Interface mutations in a minibinder for a Bacteroidia O-methyltransferase

The starting design is a 66-residue minibinder that rests three helices against an O-methyltransferase from Bacteroidia. All structures and binding changes come from a computational model's assessment of each variant, not from measurement.

Target, possibly a single domain of the enzyme: MTPELEEYILTHIDKEDELLASLDRNTHLYHLRPRMVSGHLQGRILKMFCRMIRPHRILELGTFTGYSALCLAEGLTEGGEVHTIEIDDEIEDFTRSYFDKSPLRDRIKLIIGDASDIIPALTDTYDIVFIDANKRDYLKYYELVLPKVRPEGFILADNTLWDGKVVTDPNSRDAQTIGIERFNDFVATDNRVEKIILPLRDGLTILWKKP

Starting binder: GLLDEEFTDREREEFRRRLEYIRDNSDDEDEFKRRKRRLIERFYRRKKNGDRSFKDPEDIREYLSR

Computed backbone of the complex, before any changes:
Amino acid sequence: MTPELEEYILTHIDKEDELLASLDRNTHLYHLRPRMVSGHLQGRILKMFCRMIRPHRILELGTFTGYSALCLAEGLTEGGEVHTIEIDDEIEDFTRSYFDKSPLRDRIKLIIGDASDIIPALTDTYDIVFIDANKRDYLKYYELVLPKVRPEGFILADNTLWDGKVVTDPNSRDAQTIGIERFNDFVATDNRVEKIILPLRDGLTILWKKP
Amino acid sequence: GLLDEEFTDREREEFRRRLEYIRDNSDDEDEFKRRKRRLIERFYRRKKNGDRSFKDPEDIREYLSR
């Protein structure tokens, strides 16, 4: 997508609020990996999926700065919560500081730790699971979260086209690329879900869990 | 490995997984080395203070039930 078309889109959709904009600015100022922030377009997309699905419980793998968790929380039904898991304890204080500034703070529960240890302990049933954690582990995460998704619930997996490497580097020795390719290949034939890949940004896979 | 024998197998496995994450998510070797050093320091500090490396499943469930 050309920069001009992207600018046109961003000026013709709802704006992110000032807290989200501040989060983007401070990510750059503190030299956090800014390409990992979801950004204005992705954030409005996630909220819109929530408007369509009407989730009461959302599980996110990969909190990072908390941008997407805040966006998902904007679309919760009454009394709903986002449970978000982040392994990188070095970003915890930054992320909690932004959650603390939000009127949605009581709707977001941040768990610091390895998702593969935490997911088995969860007893909630989730309407949406958003996978945006370490790419090497996508298939492992998929297998762990699928039982936690309600029948007819959704799994969203970000970055599944992986900068085009899924076609330009199909025999990669890079663990992140391998992880995405294994996930994509596995879900393509998994009869437990219906699947589509949206060719937006770096690819967004949408999976619907069959009843 | 990188942690001495006073650490449990569970603690060493946690360390290995966090180190793997740091390697996957560092832009260059200097960043990786800095994050690795801080991770080692955090593991030794937690061990000295008697802190657990993982929350028990019940702690997670209690937190989420609030």
């Amino acid at each position: 997508m050309t920069p001009e078309l992207e600018e046109y889109i961003l000026t013709h959709i709802d704006k992110e609020d000032e807290l989200l904009a501040s989060l983007d600015r401070n990510t750059h100022l503190y030299h956090l990996r800014p390409r990992m922030v979801s950004g204005h377009l992705q954030g409005r997309i996630l909220k819109m999926f929530c408007r369509m699905i009407r989730p009461h419980r959302i599980l996110e793998l990969g909190t990072f700065t908390g941008y997407s968790a805040l966006c998902l929380a904007e679309g919760l039904t009454e009394g709903g919560e986002v449970h978000t898991i982040e392994i990188d304890d070095e970003i915890e204080d930054f992320t909690r500081s932004y959650f603390d500034k939000s009127p949605l703070r009581d709707r977001i529960k941040l768990i610091i730790g390895d998702a593969s240890d935490i997911i088995p302990a969860l007893t909630d049933t989730y309407d949406i699971v958003f996978i945006d954690a370490n790419k090497r582990d996508y298939l492992k995460y998929y297998e762990l979260v699928l039982p936690k998704v309600r029948p007819e619930g959704f799994i969203l997996a970000d970055n599944t086209l992986w900068d085009g490497k899924v076609v330009t580097d199909p025999n990669s020795r890079d663990a992140q690329t391998i992880g995405i390719e294994r996930f994509n290949d596995f879900v393509a034939t998994d009869n437990r879900v219906e699947k589509i890949i949206l060719p937006l940004r770096d690819g967004l896979t949408i999976l619907w869990k069959k009843p | 490995g990188l942690l001495d024998e006073e650490f449990t197998d569970r603690e060493r496995e946690e360390f290995r997984r966090r180190l793997e994450y740091i390697r996957d998510n560092s832009d260059d070797e200097d960043e990786f080395k800095r994050r690795k050093r801080r991770l080692i320091e955090r593991f030794y500090r937690r061990k000295k203070n008697g802190d657990r490396s993982f929350k028990d499943p019940e702690d997670i469930r209690e937190y989420l039930s609030r």

Helix 1 sets Tyr21 and Asp24 against target loops around Ile87, Asn134 and Arg136. Helix 2 presents arginines to target Asp88, Asp89 and Glu90. Helix 3 covers a largely hydrophobic patch around target Ile111, Ile118 and Ala121. This design is the first reference, the best so far, from which each variant is made.

Step 1 combines Glu20Asn, Asn25Ser, Arg42Glu and Arg46Lys. Glu20 pairs with target Arg136, Asn25 hydrogen-bonds to target Arg33 and Asn134, and both arginines pair with target Asp89, Arg42 also reaching Glu90. The predicted effect on affinity is strongly detrimental. No reliable pose emerges, but placing Glu42 against an acidic patch plausibly contributes.

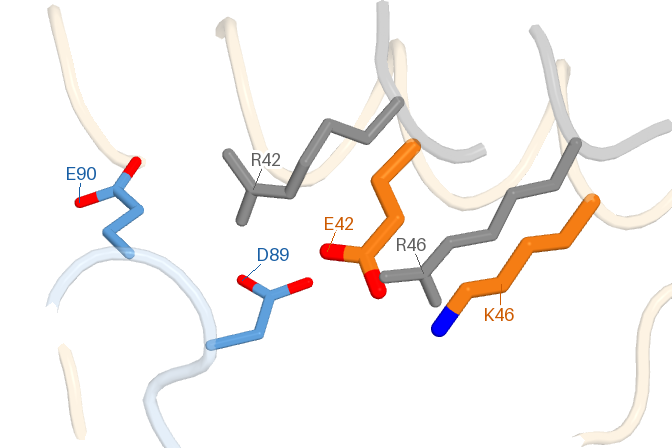
Arg42Glu and Arg46Lys near target Asp89 and Glu90, with old side chains gray, new ones orange and target residues blue. Here and below, any dashes link polar atoms that lie close in one sampled model; only those that persist from model to model count as bonds in the text.

Step 2 makes Arg17Phe, Glu20Gly and Tyr21Ala. Arg17 pairs with target Asp114 and Asp117, Glu20 with target Arg136, and Tyr21 rests against target Ile87, Asp88 and Asn134. As a variant of the reference, this is predicted to be a much weaker binder. None of the new residues holds a contact and the binder shifts, suggesting that helix 1 loses its anchoring.

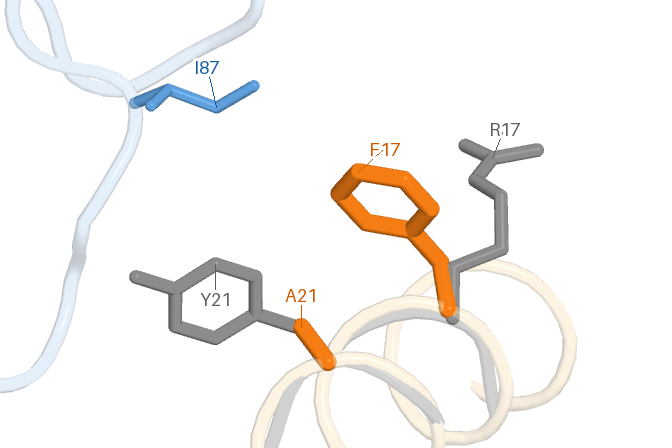
Tyr21Ala and Arg17Phe with target Ile87, the old binder overlaid on the new pose.

Step 3 introduces Glu20Asp, Asp24Thr and Arg66Gln. Both original acids pair with target Arg136, Asp24 also meets target Asn134 and Gln176, and the Arg66 backbone bonds to target Lys109. According to the prediction, the variant binds far worse than the reference. Asp20 keeps its salt bridge, but Thr24 and Gln66 only graze the target. Lost hydrogen bonds to target Asn134 may be part of the cause.

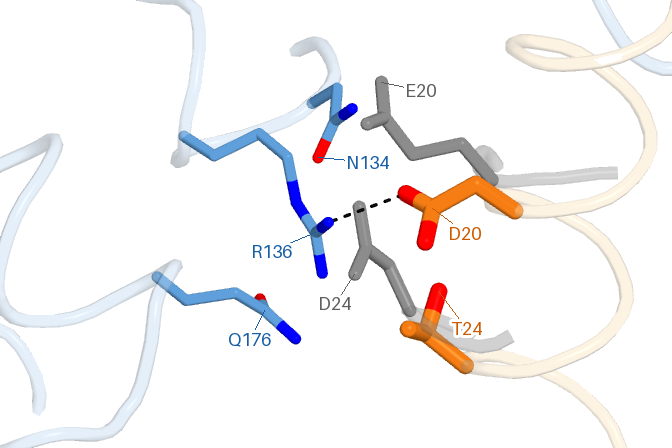
Asp24Thr and Glu20Asp with target Asn134, Arg136 and Gln176.

Step 4 is Tyr21Lys alone, replacing the ring that lies against target Ile87, Asp88 and Asn134. In the model, this mutation sharply lowers affinity. The binder cannot be placed with confidence, which suggests that a flexible, charged chain is a poor substitute for the broad aromatic surface.

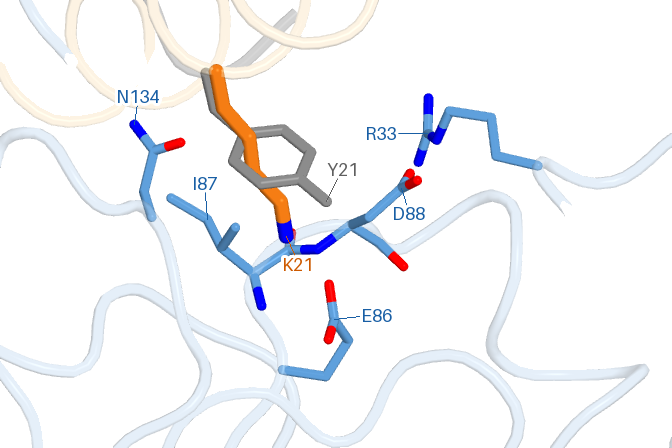
Tyr21Lys overlaid on the earlier pose, with target Ile87, Asp88 and Asn134.

Step 5 combines Tyr21His, Asn25Asp, Arg42Asn and Ile60Trp. Tyr21 and Asn25 meet at target Asn134, Arg42 bridges target Asp89 and Glu90, and Ile60 touches target Ile118. For this variant, the computed strength of binding shrinks greatly. His21 bonds to target Asn134, Asp25 pairs with target Arg35, and Trp60 spreads over target Ile111, Ile112 and Ile118. These gains apparently fail to offset losses that include the Arg42 salt bridges and the Asp24 hydrogen bond.

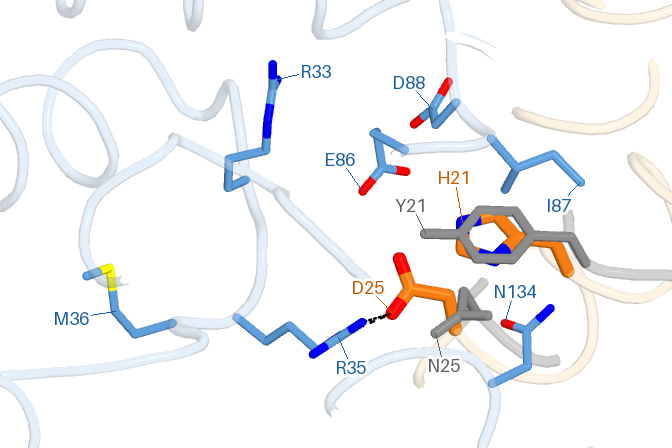
Tyr21His and Asn25Asp with target Arg33, Arg35, Ile87 and Asn134.

Step 6 makes Asp24Glu, Arg38Lys and Ile60Leu. Asp24 engages target Asn134, Arg136 and Gln176, Arg38 pairs with target Glu90, and Ile60 touches target Ile118. For these mutations, predicted binding is far lower, and the pose is uncertain. Every charge is conserved, so side-chain length or shape probably matters at one or more of these sites.

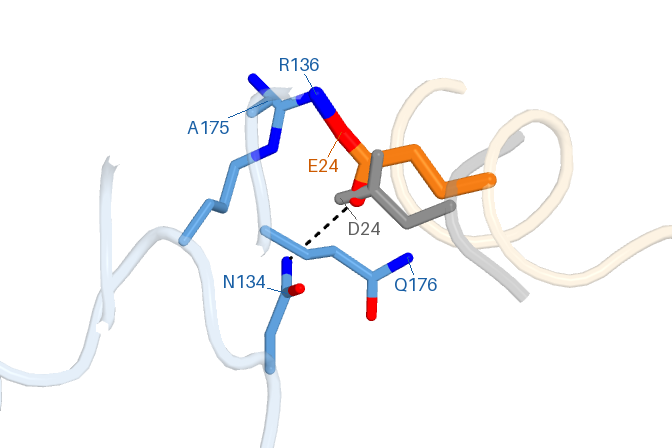
Asp24Glu with target Asn134, Arg136 and Gln176.

Step 7 introduces Arg18Trp, Arg38Lys, Arg42Tyr and Phe54Arg. Arg18 contacts target Ile87 and Asp89, Arg38 and Arg42 pair with the target's acidic patch, and Phe54 has no stable partner. The expected effect on affinity is severely detrimental. Without a dependable pose the cause is unclear, although reduced positive charge facing the acids is a candidate.

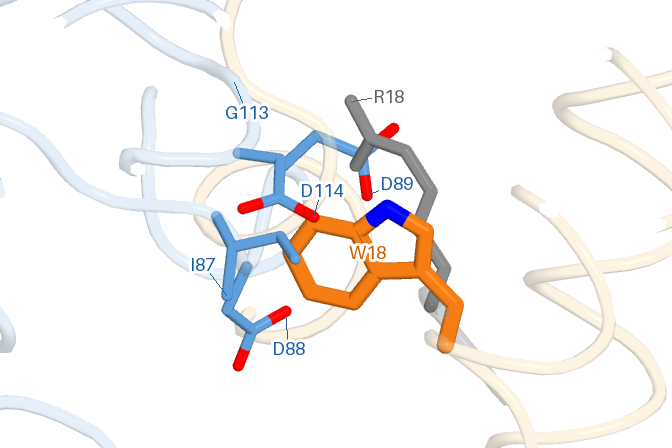
Arg18Trp overlaid on the earlier pose, with target Ile87, Asp89 and Asp114.

Step 8 combines Glu13Arg, Asp27Glu, Asp51Glu and Ile60Val. Glu13 and Asp51 hold no target contact, Asp27 brushes target Arg33, and Ile60 touches target Ile118. This variant is predicted to be a stronger binder and becomes the reference. Val60 contacts both target Ile111 and Ile118, Arg13 just reaches target Asp117, and the two new glutamates add no contacts. Better hydrophobic fit or charge matching could each contribute.

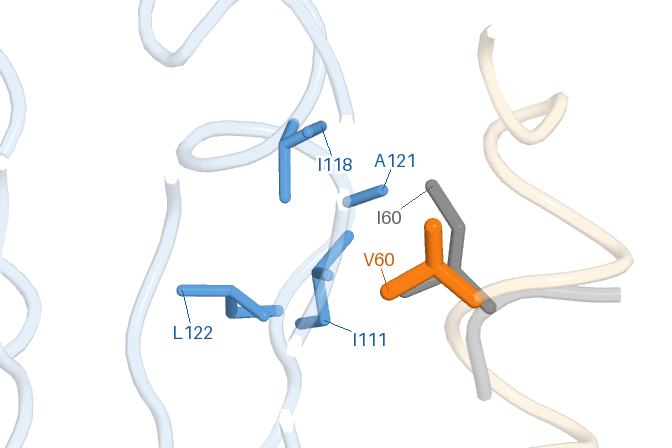
Ile60Val with target Ile111, Ile118, Ala121 and Leu122.

Step 9 is Ser53Asn, at a loop position with no lasting target contact. According to the prediction, the variant binds better than the reference, and it is carried forward. Asn53 also lacks a partner, while Lys55 now lies against target Ile111 and Arg42 against target Asp89. The effect may be indirect, since contacts at the mutated site do not explain it.

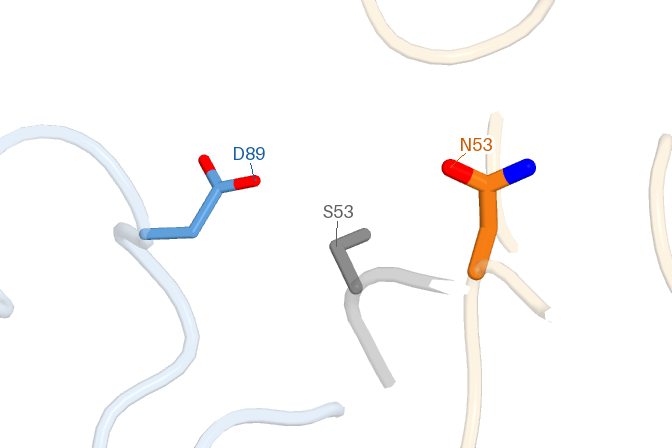
Ser53Asn with target Asp89.

Step 10 makes Arg13Ser, Arg46Leu and Leu64Phe. Arg13 now pairs with target Asp117, Arg46 with target Asp89, and Leu64 sits against target His83, Lys109 and Ile111. Together these mutations lower the modelled affinity. Phe64 keeps its neighbours and adds target Leu122, but both salt bridges disappear, which probably outweighs the extra packing.

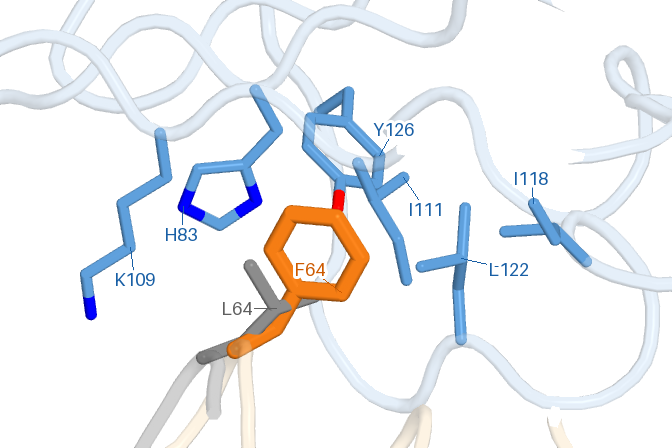
Leu64Phe with target His83, Lys109, Ile111 and Leu122.

Step 11 introduces Arg17Lys, Glu20Trp and Tyr63Gln. Arg17 engages target Asp114, Asp137 and Tyr141, and Glu20 pairs with target Arg136. Tyr63 lies on target Lys109 and Ile111 and bonds to the target's Leu110 backbone. For this variant, the predicted strength of binding persists about unchanged, and the reference stays. Lys17 pairs with target Asp114 and Asp117, Gln63 retains the hydrogen bond, and Trp20 skims target Arg136. Relief of repulsion, such as that between Glu20 and target Asp137, may balance the lost contacts.

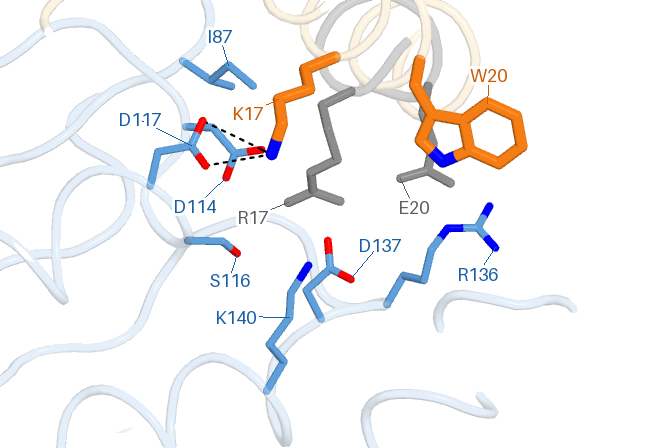
Arg17Lys and Glu20Trp with target Asp114, Asp117, Arg136 and Asp137.

Step 12 combines Arg18Lys, Lys55Ala and Pro57Val. Arg18 contacts target Ile87 and Asp89, Lys55 target Ile111, and Pro57 target Ala121. For these mutations, computed binding is higher, and all three enter the reference. Lys18 and Val57 keep the same partners, Ala55 meets target Ile118, Arg61 settles against target Ala121, and the Leu64 backbone bonds to target Lys109. Helix 3 seems better seated, though no single mutation can be credited.

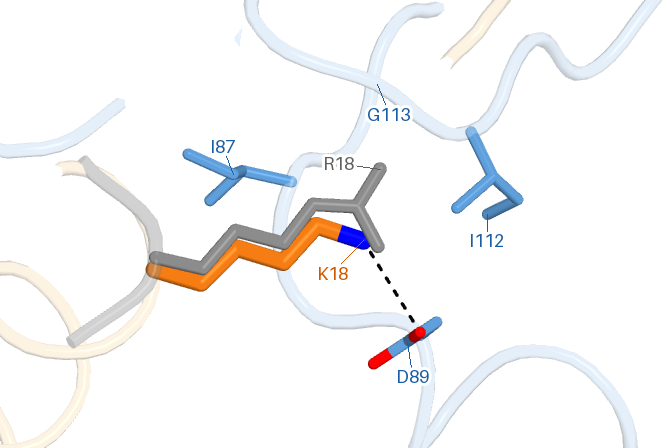
Arg18Lys with target Ile87 and Asp89.

Step 13 is Val57Met, at a residue touching target Ala121. Essentially no effect on affinity is expected, and Val57 stays. Met57 additionally reaches target Asp117 and Ile118, but Ala55 and Arg61 lose packing, so the longer chain appears to trade one set of contacts for another.

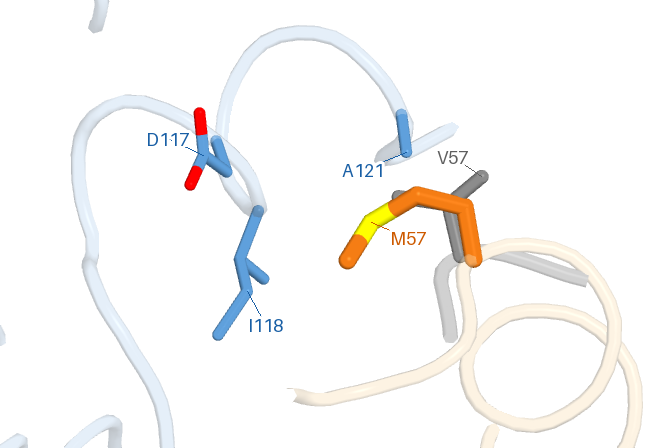
Val57Met with target Asp117, Ile118 and Ala121.

Step 14 makes Val60Tyr, Leu64His and Arg66Glu. Val60 touches target Ile111, Leu64 touches target His83, Lys109 and Ile111, and the Leu64 and Arg66 backbones bond to target Lys109. As a variant of the reference, this is a much weaker binder in the model. Tyr60 keeps its contact, His64 retains only target His83, and Glu66 disengages. Arg61 and Tyr63 also lose hydrogen bonds to the target backbone, suggesting that helix 3 loosens.

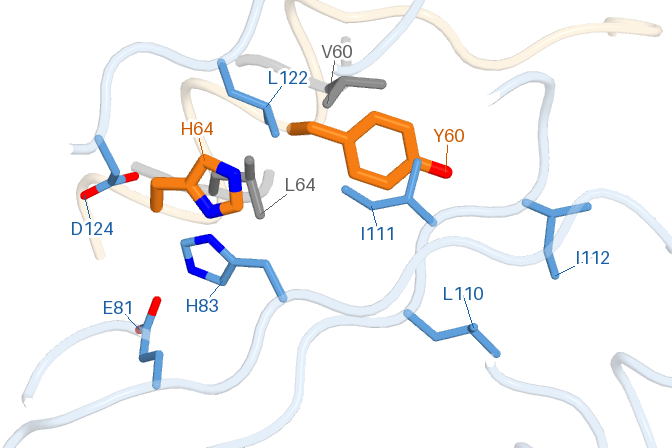
Leu64His and Val60Tyr with target His83, Leu110 and Ile111.

Step 15 is Asp24Gln, changing the residue that bonds to target Asn134, touches target Gln176 and pairs with target Arg136. According to the prediction, the variant binds worse than the reference. Gln24 preserves the hydrogen bond and lies against target Arg136, but forms no salt bridge. Since the threonine and glutamate variants also fare poorly, albeit alongside other mutations, this site likely prefers a side chain both short and acidic.

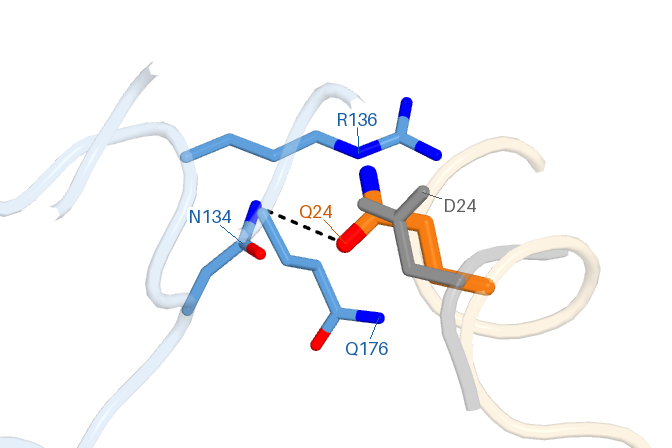
Asp24Gln with target Asn134, Arg136 and Gln176.

Step 16 introduces Arg38His, Val60Leu and Tyr63Phe. Arg38 pairs with target Glu90, Val60 touches target Ile111, and Tyr63 bonds to the target's Leu110 backbone. For these mutations, predicted binding is much lower. Leu60 and Phe63 still pack against the target, but His38 hardly reaches target Glu90, and Phe63 lacks the hydrogen-bonding hydroxyl. Either polar loss could contribute, as could the larger Leu60.

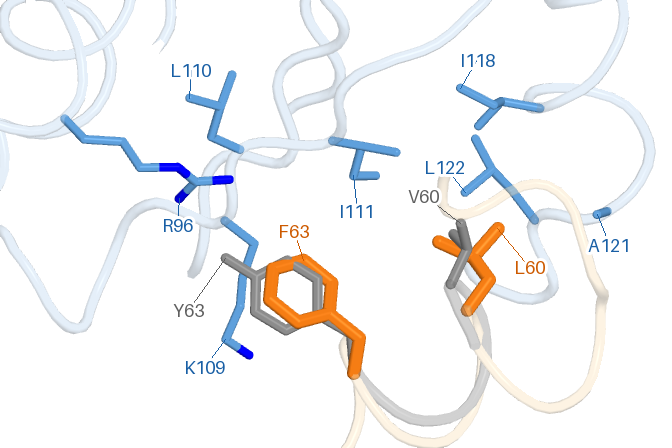
Tyr63Phe and Val60Leu with target Lys109, Leu110, Ile111 and Ala121.

The best design is the reference from step 12, predicted to bind far better than the start. It carries Glu13Arg, Arg18Lys, Asp27Glu, Asp51Glu, Ser53Asn, Lys55Ala, Pro57Val and Ile60Val.

Final binder: GLLDEEFTDRERREFRRKLEYIRDNSEDEDEFKRRKRRLIERFYRRKKNGERNFADVEDVREYLSR

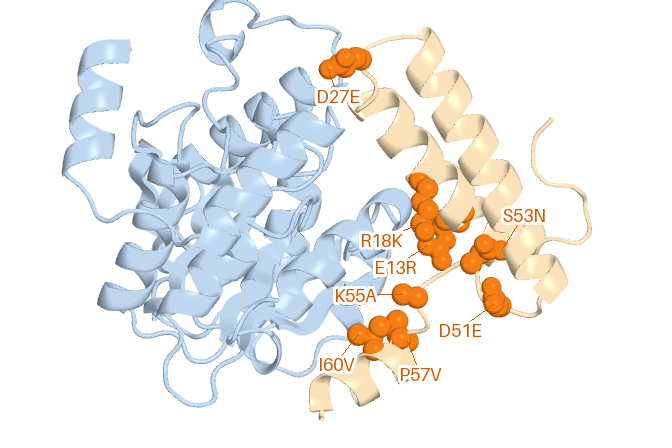
The final complex, with the target pale blue, the binder pale orange and side chains that differ from the start as orange spheres.

On helix 1, the predictions favor aromatic Tyr21 against target Ile87 and short, acidic Asp24 beside target Asn134 and Arg136, both supported by single mutations. They also favor positive charge at binder positions 13, 17 and 18, with lysine acceptable at the latter two, and retained arginines at 35, 38, 42 and 46 facing the target's acidic patch, though binder Arg35 is untested.

Around helix 3, they favor Asn53 and small Ala55 in the preceding loop, valine or methionine at 57, compact Val60, hydrophobic Leu64, and a hydrogen-bond donor at 63 for the target's Leu110 backbone. Most of these preferences rest on combined mutations and are less certain. The predictions argue against stripping positive charge from helix 2, replacing Tyr21 or Asp24, and adding bulk to helix 3 at the expense of its hydrogen bonds.